# Designing a minibinder against bacterial sialate O-acetylesterase

Target sequence: MKKPILTALLLLAAAAVFAQSEYNFQRRSLFEKLPVTSKDIVFLGNSITDGGEWNELLANPRVKNRGISGDRSSWMLDRLDPIVGGQPRKLFLLIGTNDLAAGTPAAEVVANVRKIVERFQSESPRTKLYVQSVFPVNDSFKKYAAKHGRHDADIVAVNKGLQALCAEKGIVYIDLWTLLADKNGKLRADLTNDGLHLMGEGYIVWRDAVLPYVK

Starting binder: MRHFNRDDKEHIMAGARDIGESDDPDEQLAAMAYLREFVESNFEGRDAAIGYEMLDAIEEVLREFFPYFH

Folding the sequences together gives this model.
Amino acid sequence: MKKPILTALLLLAAAAVFAQSEYNFQRRSLFEKLPVTSKDIVFLGNSITDGGEWNELLANPRVKNRGISGDRSSWMLDRLDPIVGGQPRKLFLLIGTNDLAAGTPAAEVVANVRKIVERFQSESPRTKLYVQSVFPVNDSFKKYAAKHGRHDADIVAVNKGLQALCAEKGIVYIDLWTLLADKNGKLRADLTNDGLHLMGEGYIVWRDAVLPYVK
Amino acid sequence: MRHFNRDDKEHIMAGARDIGESDDPDEQLAAMAYLREFVESNFEGRDAAIGYEMLDAIEEVLREFFPYFH
Repeated sequence: MKKPILTALLLLAAAAVFAQSEYNFQRRSLFEKLPVTSKDIVFLGNSITDGGEWNELLANPRVKNRGISGDRSSWMLDRLDPIVGGQPRKLFLLIGTNDLAAGTPAAEVVANVRKIVERFQSESPRTKLYVQSVFPVNDSFKKYAAKHGRHDADIVAVNKGLQALCAEKGIVYIDLWTLLADKNGKLRADLTNDGLHLMGEGYIVWRDAVLPYVK
Repeated sequence: MRHFNRDDKEHIMAGARDIGESDDPDEQLAAMAYLREFVESNFEGRDAAIGYEMLDAIEEVLREFFPYFH
């Protein structure tokens, strides 16, 4: 038995989870101090949103990044106050891949997005809402294959539910999944280095797709 | 109720170390059960979720080495 290797793997796995939770609280606390206004455009999401330099990508200083690496739809519900309170002009939502990796059923992800959308429609009715599809993943890259990479069907189910939700609520649904998927429904290998996150070229594809809605 | 902090992280890390150093499946399973009870007894809500997710990550590694973890 290689006890030192096993012990190191156990400690690394546990420490990584704790570090992600610390990061979440750090980012939330910052956003509570950064006002959103009615002139602002908000990108709300997880690590993929967090990693975008949206002001530069969109050449627009009113775009505010509200992505938090590792975030889930259920956790996002707890951090809406400083965003809704700002009554932003537009909100672009992308969430769900981490929920699925944690074992959350697709229907529950859609239900959480419904709660988010309904909160904005009730408390910030002038905000134009845009729901973006959960991105495809690619389990040929090993780093995230075990957690994220086994949920291809669940991603499709979430996206069908999100499209239906958007039709019901009169919300724009942006299909990014089709743009980012290869012919096998996997995240295009030229746009990722880990099967989950985007390389810079992936951000350009995303930027070009959303730019007509952002203005 | 209390907030999950770095001392609580270190407590779980010490338990994970004990599990990794054990040759006995019964000891490993008992240690996991102890850590889950620690989280359940001391935290609620998001603070408990941090603890449970650390333990879930530990168990995922253990399942790759030992079939008696689920």

All structures here are computed, as is every verdict on whether a mutation strengthens, weakens or maintains binding.

## Along the target's N-terminal helix

What happens when the binder's third helix receives Glu60 to Asp and Val61 to Phe?

The mutant comes out behind the baseline, here the starting design, in the prediction. Asp60 loses the salt bridge to target Lys147, plausibly because it is shorter. Phe61 meets target Leu9 and Leu10 as valine did, but binder Phe65 leaves target Leu6, and binder Arg46 loses its hydrogen bond to target Asn24. Either mutation could be responsible.

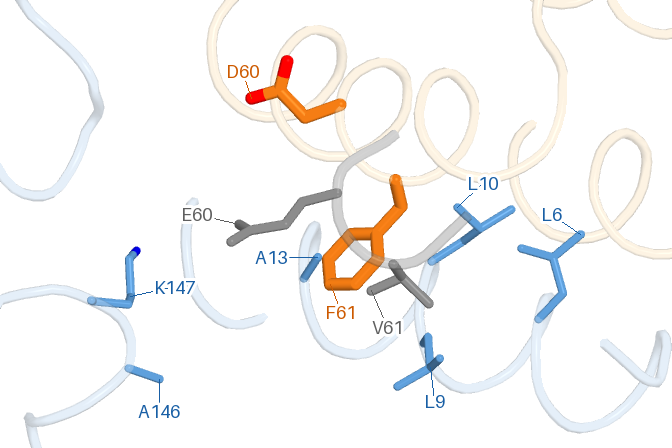
Val61 to Phe and Glu60 to Asp near target Leu9, Leu10 and Lys147, with old side chains gray, new ones orange and target residues blue. Here and below, any dashes link polar atoms that lie close in one sampled model; the text goes by what most predictions agree on, which may be fewer bonds.

How does the binder fare with Asn5 to Val in a loop and Glu21 to Leu in the first helix?

The prediction puts it about level, and the baseline stays. Position 5 only grazes target Phe18 either way. Leu21 gives up a backbone hydrogen bond to target Lys3 and merely brushes Lys3 and Thr7, while binder Arg46 gains a salt bridge to target Asp78. These changes may be minor or may cancel.

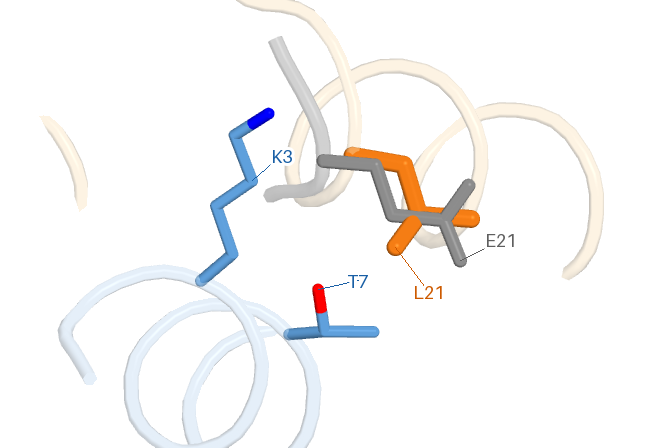
Glu21 to Leu beside target Lys3 and Thr7.

What about Met13 to His in the first helix, with Asp23 to Gln in the following loop?

This mutant falls behind in the prediction. Met13 lies against target Leu11, Ala14 and Ala15, a nonpolar patch that probably suits polar histidine less well. His13 loses Ala14, and binder Arg17 loses Leu11. Neutral Gln23 still touches target Lys3 but cannot keep aspartate's salt bridge, which offers another explanation.

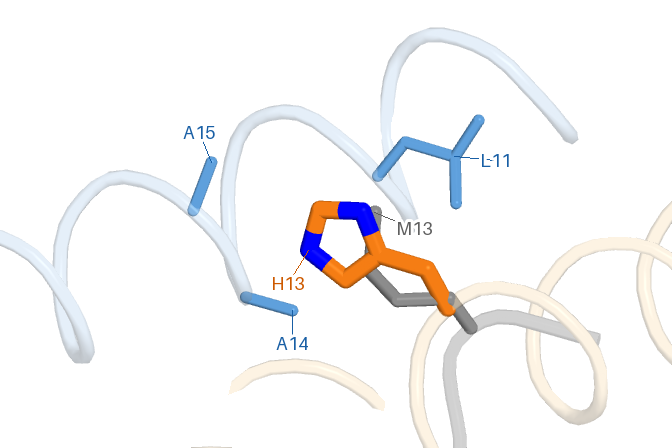
Met13 to His against target Leu11, Ala14 and Ala15.

What follows from Lys9 to Val in the first helix and Met54 to Ala in the third?

The predicted result is roughly a tie, so neither is kept. Val9 retains target Phe18, while the small Ala54 holds target Val17 and Phe18 but loses Ala14. Binder Ile12, Met13 and Ile50 now also reach Phe18. That may compensate for binder Arg46 leaving target Phe25 and binder Glu60 losing its bridge to target Lys147.

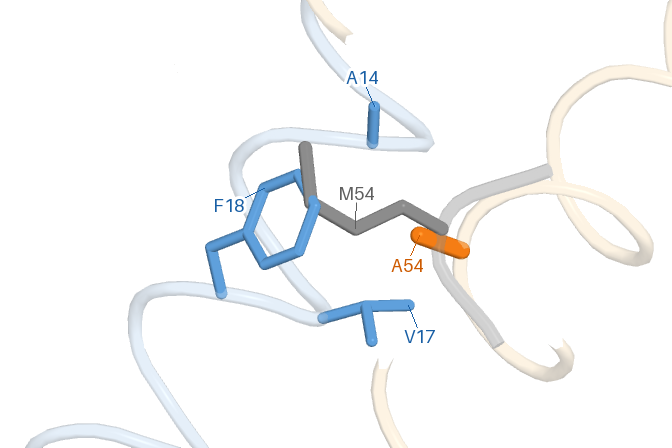
Met54 to Ala facing target Ala14, Val17 and Phe18.

How do Ile19 to Arg in the first helix and Glu60 to Ile in the third affect the design?

It comes out far behind in the prediction, with no reliable bound arrangement. Ile19 lightly touched target Leu10, a poor neighbor for a charge, and isoleucine cannot reproduce Glu60's bridge to target Lys147. The previous mutant lost that bridge without falling behind, which casts some suspicion on Arg19.

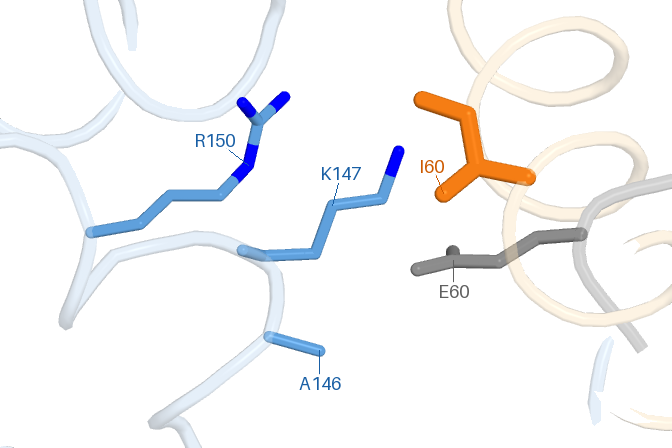
Glu60 to Ile near target Lys147 and Arg150, with the mutant laid onto the earlier design's pose.

And Ile19 to Leu, paired with Phe66 to Leu in the binder's tail?

The prediction barely moves, and the baseline stands. Leu19 skims target Leu10 just as isoleucine did. Leu66 has a lighter contact with target Leu6 than the ring had. Both mutations preserve hydrophobic character, which may be enough here.

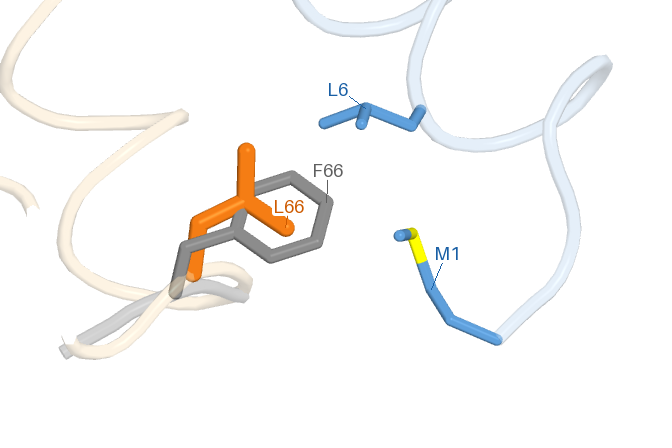
Phe66 to Leu near target Met1 and Leu6, with the old binder laid onto the new pose.

## Around target Phe18, Arg28 and Trp75

What is the effect of Lys9 to Asn in the first helix and Arg63 to Ala in the third?

This mutant comes out ahead in the prediction and becomes the baseline. Asn9 rests against target Phe18 as lysine did, and position 63 has no lasting target contact in either form. Binder Met13 even loses target Ala15, and binder Arg17 loses target Leu11. Two positive charges are gone, but the contacts do not explain the gain.

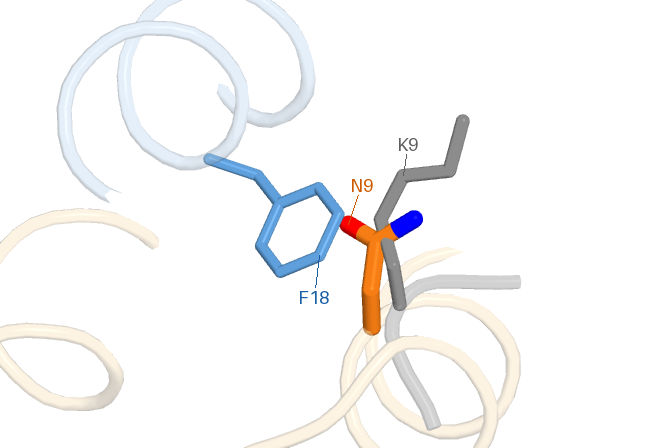
Lys9 to Asn beside target Phe18.

Where does the design land with Arg46 to Gln and Glu59 to His, both in the third helix?

It lands behind in the prediction, and the pair is dropped. Arg46 touches target Trp75 but sits near the like charge of target Arg28. Gln46 keeps Trp75, adds target Phe25 and hydrogen-bonds to target Asn24 and Arg28. Position 59 makes no steady target contact before or after, so the contacts leave the setback unexplained.

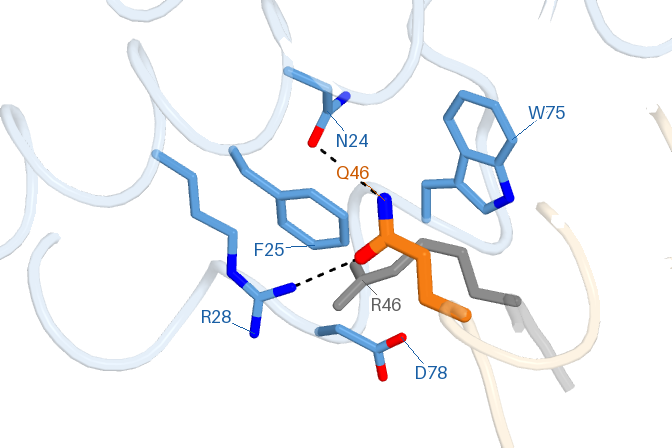
Arg46 to Gln among target Asn24, Phe25, Arg28 and Trp75.

What if Arg46 to Gln comes with Glu53 to Asp, on the same helix?

The prediction places this mutant ahead, and both mutations enter the baseline. Gln46 again replaces a likely repulsion with hydrogen bonds to target Asn24 and Arg28. The shorter Asp53 preserves the salt bridge to target Arg72, and binder Ala49 gains contact with target Trp75. The contrast with the previous mutant suggests that His59 hurts, Asp53 helps, or both; glutamine's own contribution is not isolated.

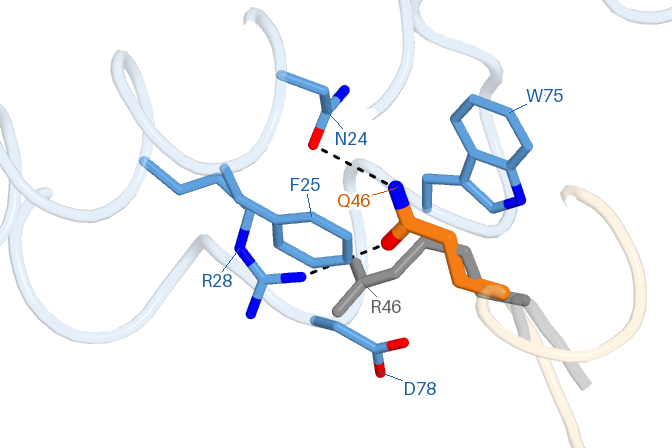
Arg46 to Gln near target Asn24, Arg28, Trp75 and Asp78.

## Binder position 13 and the middle of the third helix

How does the interface respond to Met13 to Trp and Met54 to Trp?

The mutant trails far behind in the prediction, and no convincing complex forms. In the baseline, Met13 contacts target Leu11 and Ala14, while Met54 contacts target Ala14, Val17 and Phe18. Two large, rigid rings converging on Ala14 probably leave too little room for the target helix.

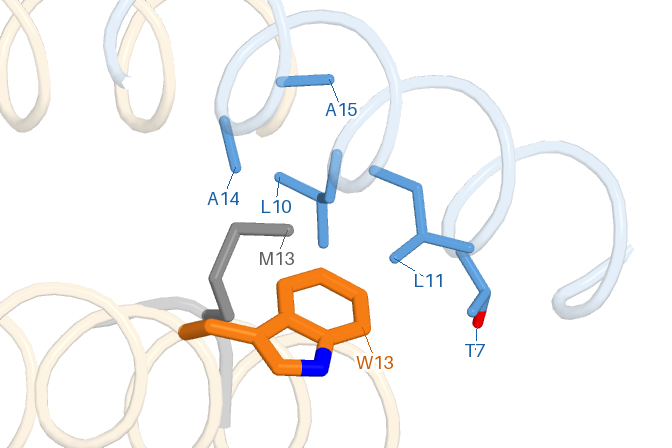
Met13 to Trp near target Leu11, Ala14 and Ala15.

What comes of Met13 to Glu together with Asp53 to Trp?

The prediction leaves this pair far behind. Glu13 places a charge against target Leu11 and loses Ala14. Trp53 trades the bridge to target Arg72 for contact with target Ser21, Asn24 and Trp75. Binder Gln46 loses Trp75 and its hydrogen bonds to target Asn24 and Arg28, though it still touches Arg28 and now bonds to target Glu32. The new contacts apparently cannot make up for the disruption.

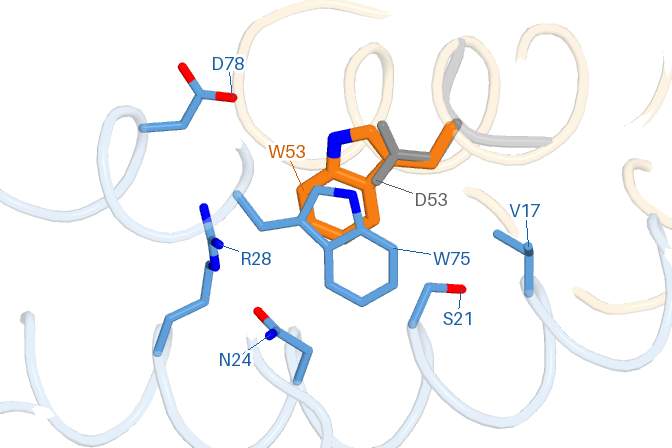
Asp53 to Trp near target Ser21, Asn24 and Trp75, with the old binder laid onto the new pose.

How do Ala49 to Asp and Ile58 to Met, both in the third helix, compare with the baseline?

They come out far ahead in the prediction and are carried forward. Asp49 keeps alanine's contact with target Trp75 and adds a hydrogen bond, for which the indole NH is a natural donor. The longer Met58 reaches target Leu10 as well as Ala14, and binder Arg17 regains target Leu11. Both the polar bond and the fuller packing may contribute.

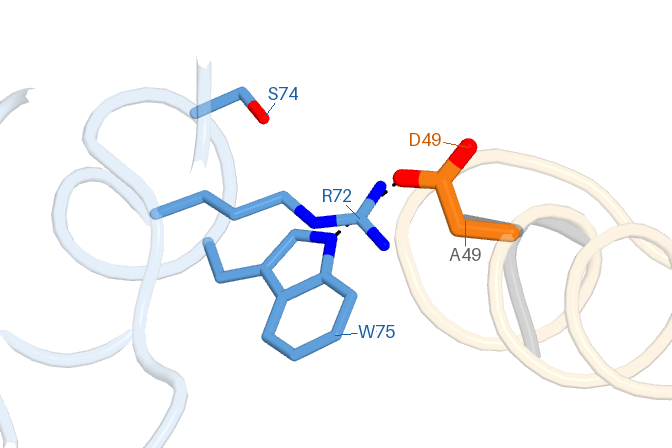
Ala49 to Asp near target Arg72, Ser74 and Trp75.

What happens with Met13 to Phe and Asp53 to Glu?

In the prediction, the mutant slips behind. Phe13 touches target Leu11, Ala14 and Ala15, as methionine does in the current baseline, and Glu53 still pairs with target Arg72. Farther away, binder Arg6 loses its salt bridge to target Glu22. A stiffer ring or a longer acid may shift the fit, but the cause is uncertain.

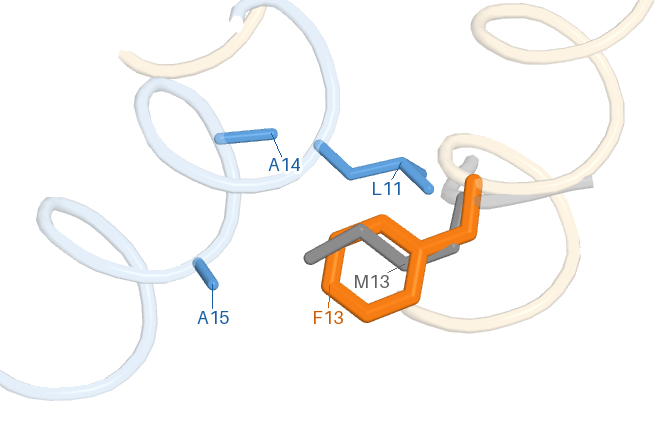
Met13 to Phe against target Leu11, Ala14 and Ala15.

What about Asn5 to Asp and Met13 to Leu?

This mutant draws about level in the prediction and is not adopted. Asp5, like asparagine, only brushes target Phe18. Leu13 keeps target Leu11 but loses Ala14 and Ala15, suggesting that an aliphatic side chain here can manage without the alanines.

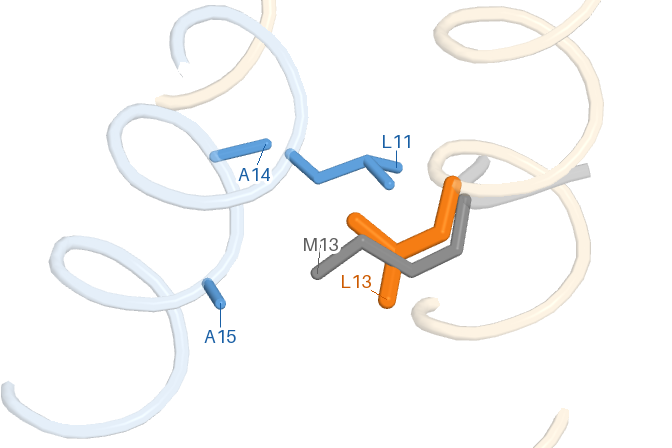
Met13 to Leu facing target Leu11, Ala14 and Ala15.

How does Met13 to Leu fare alongside Glu21 to Ala?

The prediction again shows little difference, leaving the baseline unchanged. Leu13 once more retains only target Leu11. Ala21 preserves the hydrogen bond to target Lys3, which runs through the backbone and so need not depend on glutamate's side chain.

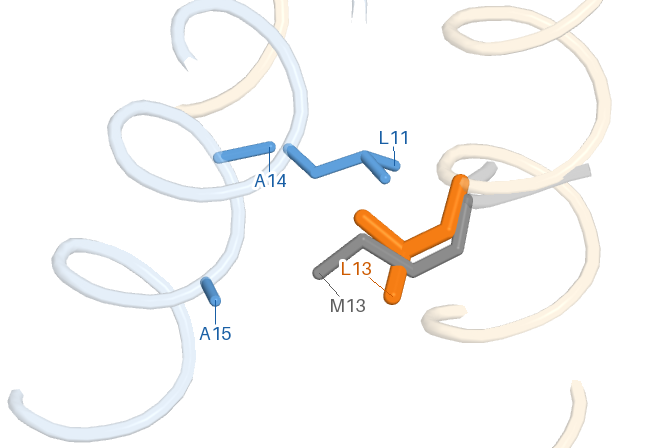
Met13 to Leu with target Leu11, Ala14 and Ala15 alongside.

## Target Phe18, Ala13 and the nearby leucines

What results from Arg6 to Lys in the first helix and Ala57 to Ser in the third?

The mutant keeps pace in the prediction without replacing the baseline. Lys6 loses the bridge to target Glu22 and only skims Phe18, while the still small Ser57 stays against target Ala13. That bridge therefore seems dispensable, and its loss is a weak explanation for the Phe13 mutant's result.

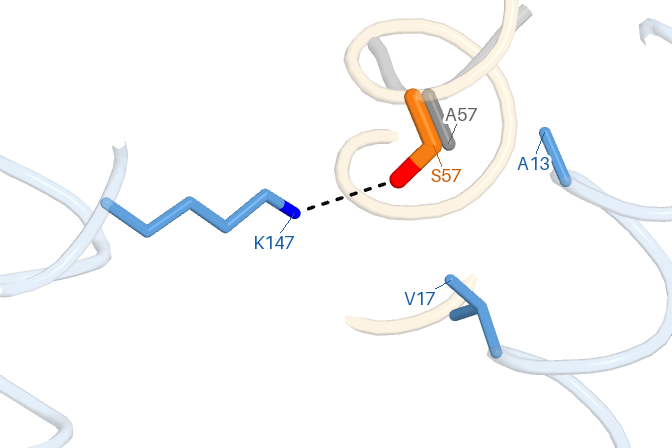
Ala57 to Ser near target Ala13, Val17 and Lys147.

How do Glu21 to Gln and Val61 to Ala play out?

They come out behind in the prediction and are not kept. Gln21 retains the backbone bond to target Lys3 and adds a hydrogen bond to target Thr7, but Ala61 hardly reaches target Leu9 and Leu10. Since other mutants at position 21 held level, the lost hydrophobic packing is the likelier cause.

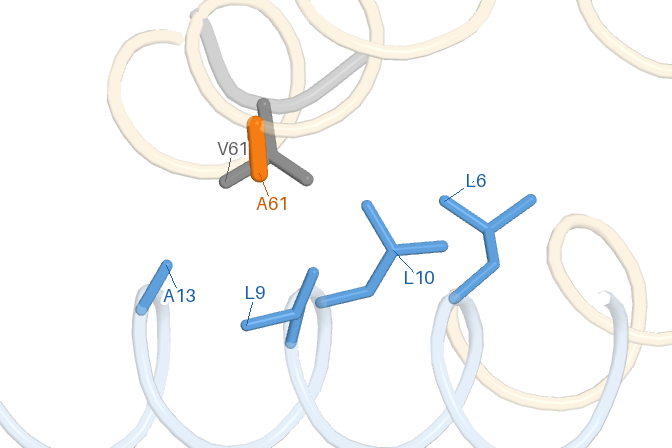
Val61 to Ala near target Leu9 and Leu10.

## What this target wants from a binder

The best design carries Lys9 to Asn, Arg46 to Gln, Ala49 to Asp, Glu53 to Asp, Ile58 to Met and Arg63 to Ala. It comes out far ahead of the start in the prediction, with a confidently modelled interface.

Final binder: MRHFNRDDNEHIMAGARDIGESDDPDEQLAAMAYLREFVESNFEGQDADIGYDMLDAMEEVLAEFFPYFH

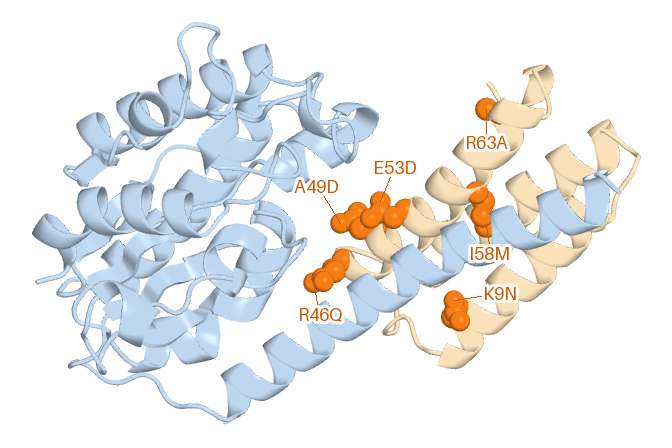
The whole final complex, with the target pale blue, the binder pale orange and side chains that differ from the start as orange spheres.

The predictions favor moderately sized nonpolar side chains along the target helix from Leu6 to Phe18. In the binder, that means methionine or leucine at 13, Met54 and Met58 around target Ala14, and Val61 against target Leu9 and Leu10, with Leu62, Phe65 and Phe66 covering target Leu6.

At the more polar patch, they favor binder Gln46 beside target Asn24 and Arg28, Asp49 bonding to target Trp75, and Asp53 paired with target Arg72. Binder positions 5, 6 and 21 appear more forgiving.

The predictions argue against aromatic or polar residues at binder position 13, tryptophan at 53 or 54, arginine at 19, and either enlarging or shrinking Val61. Because every mutant carries two mutations, these preferences remain inferences from pairs.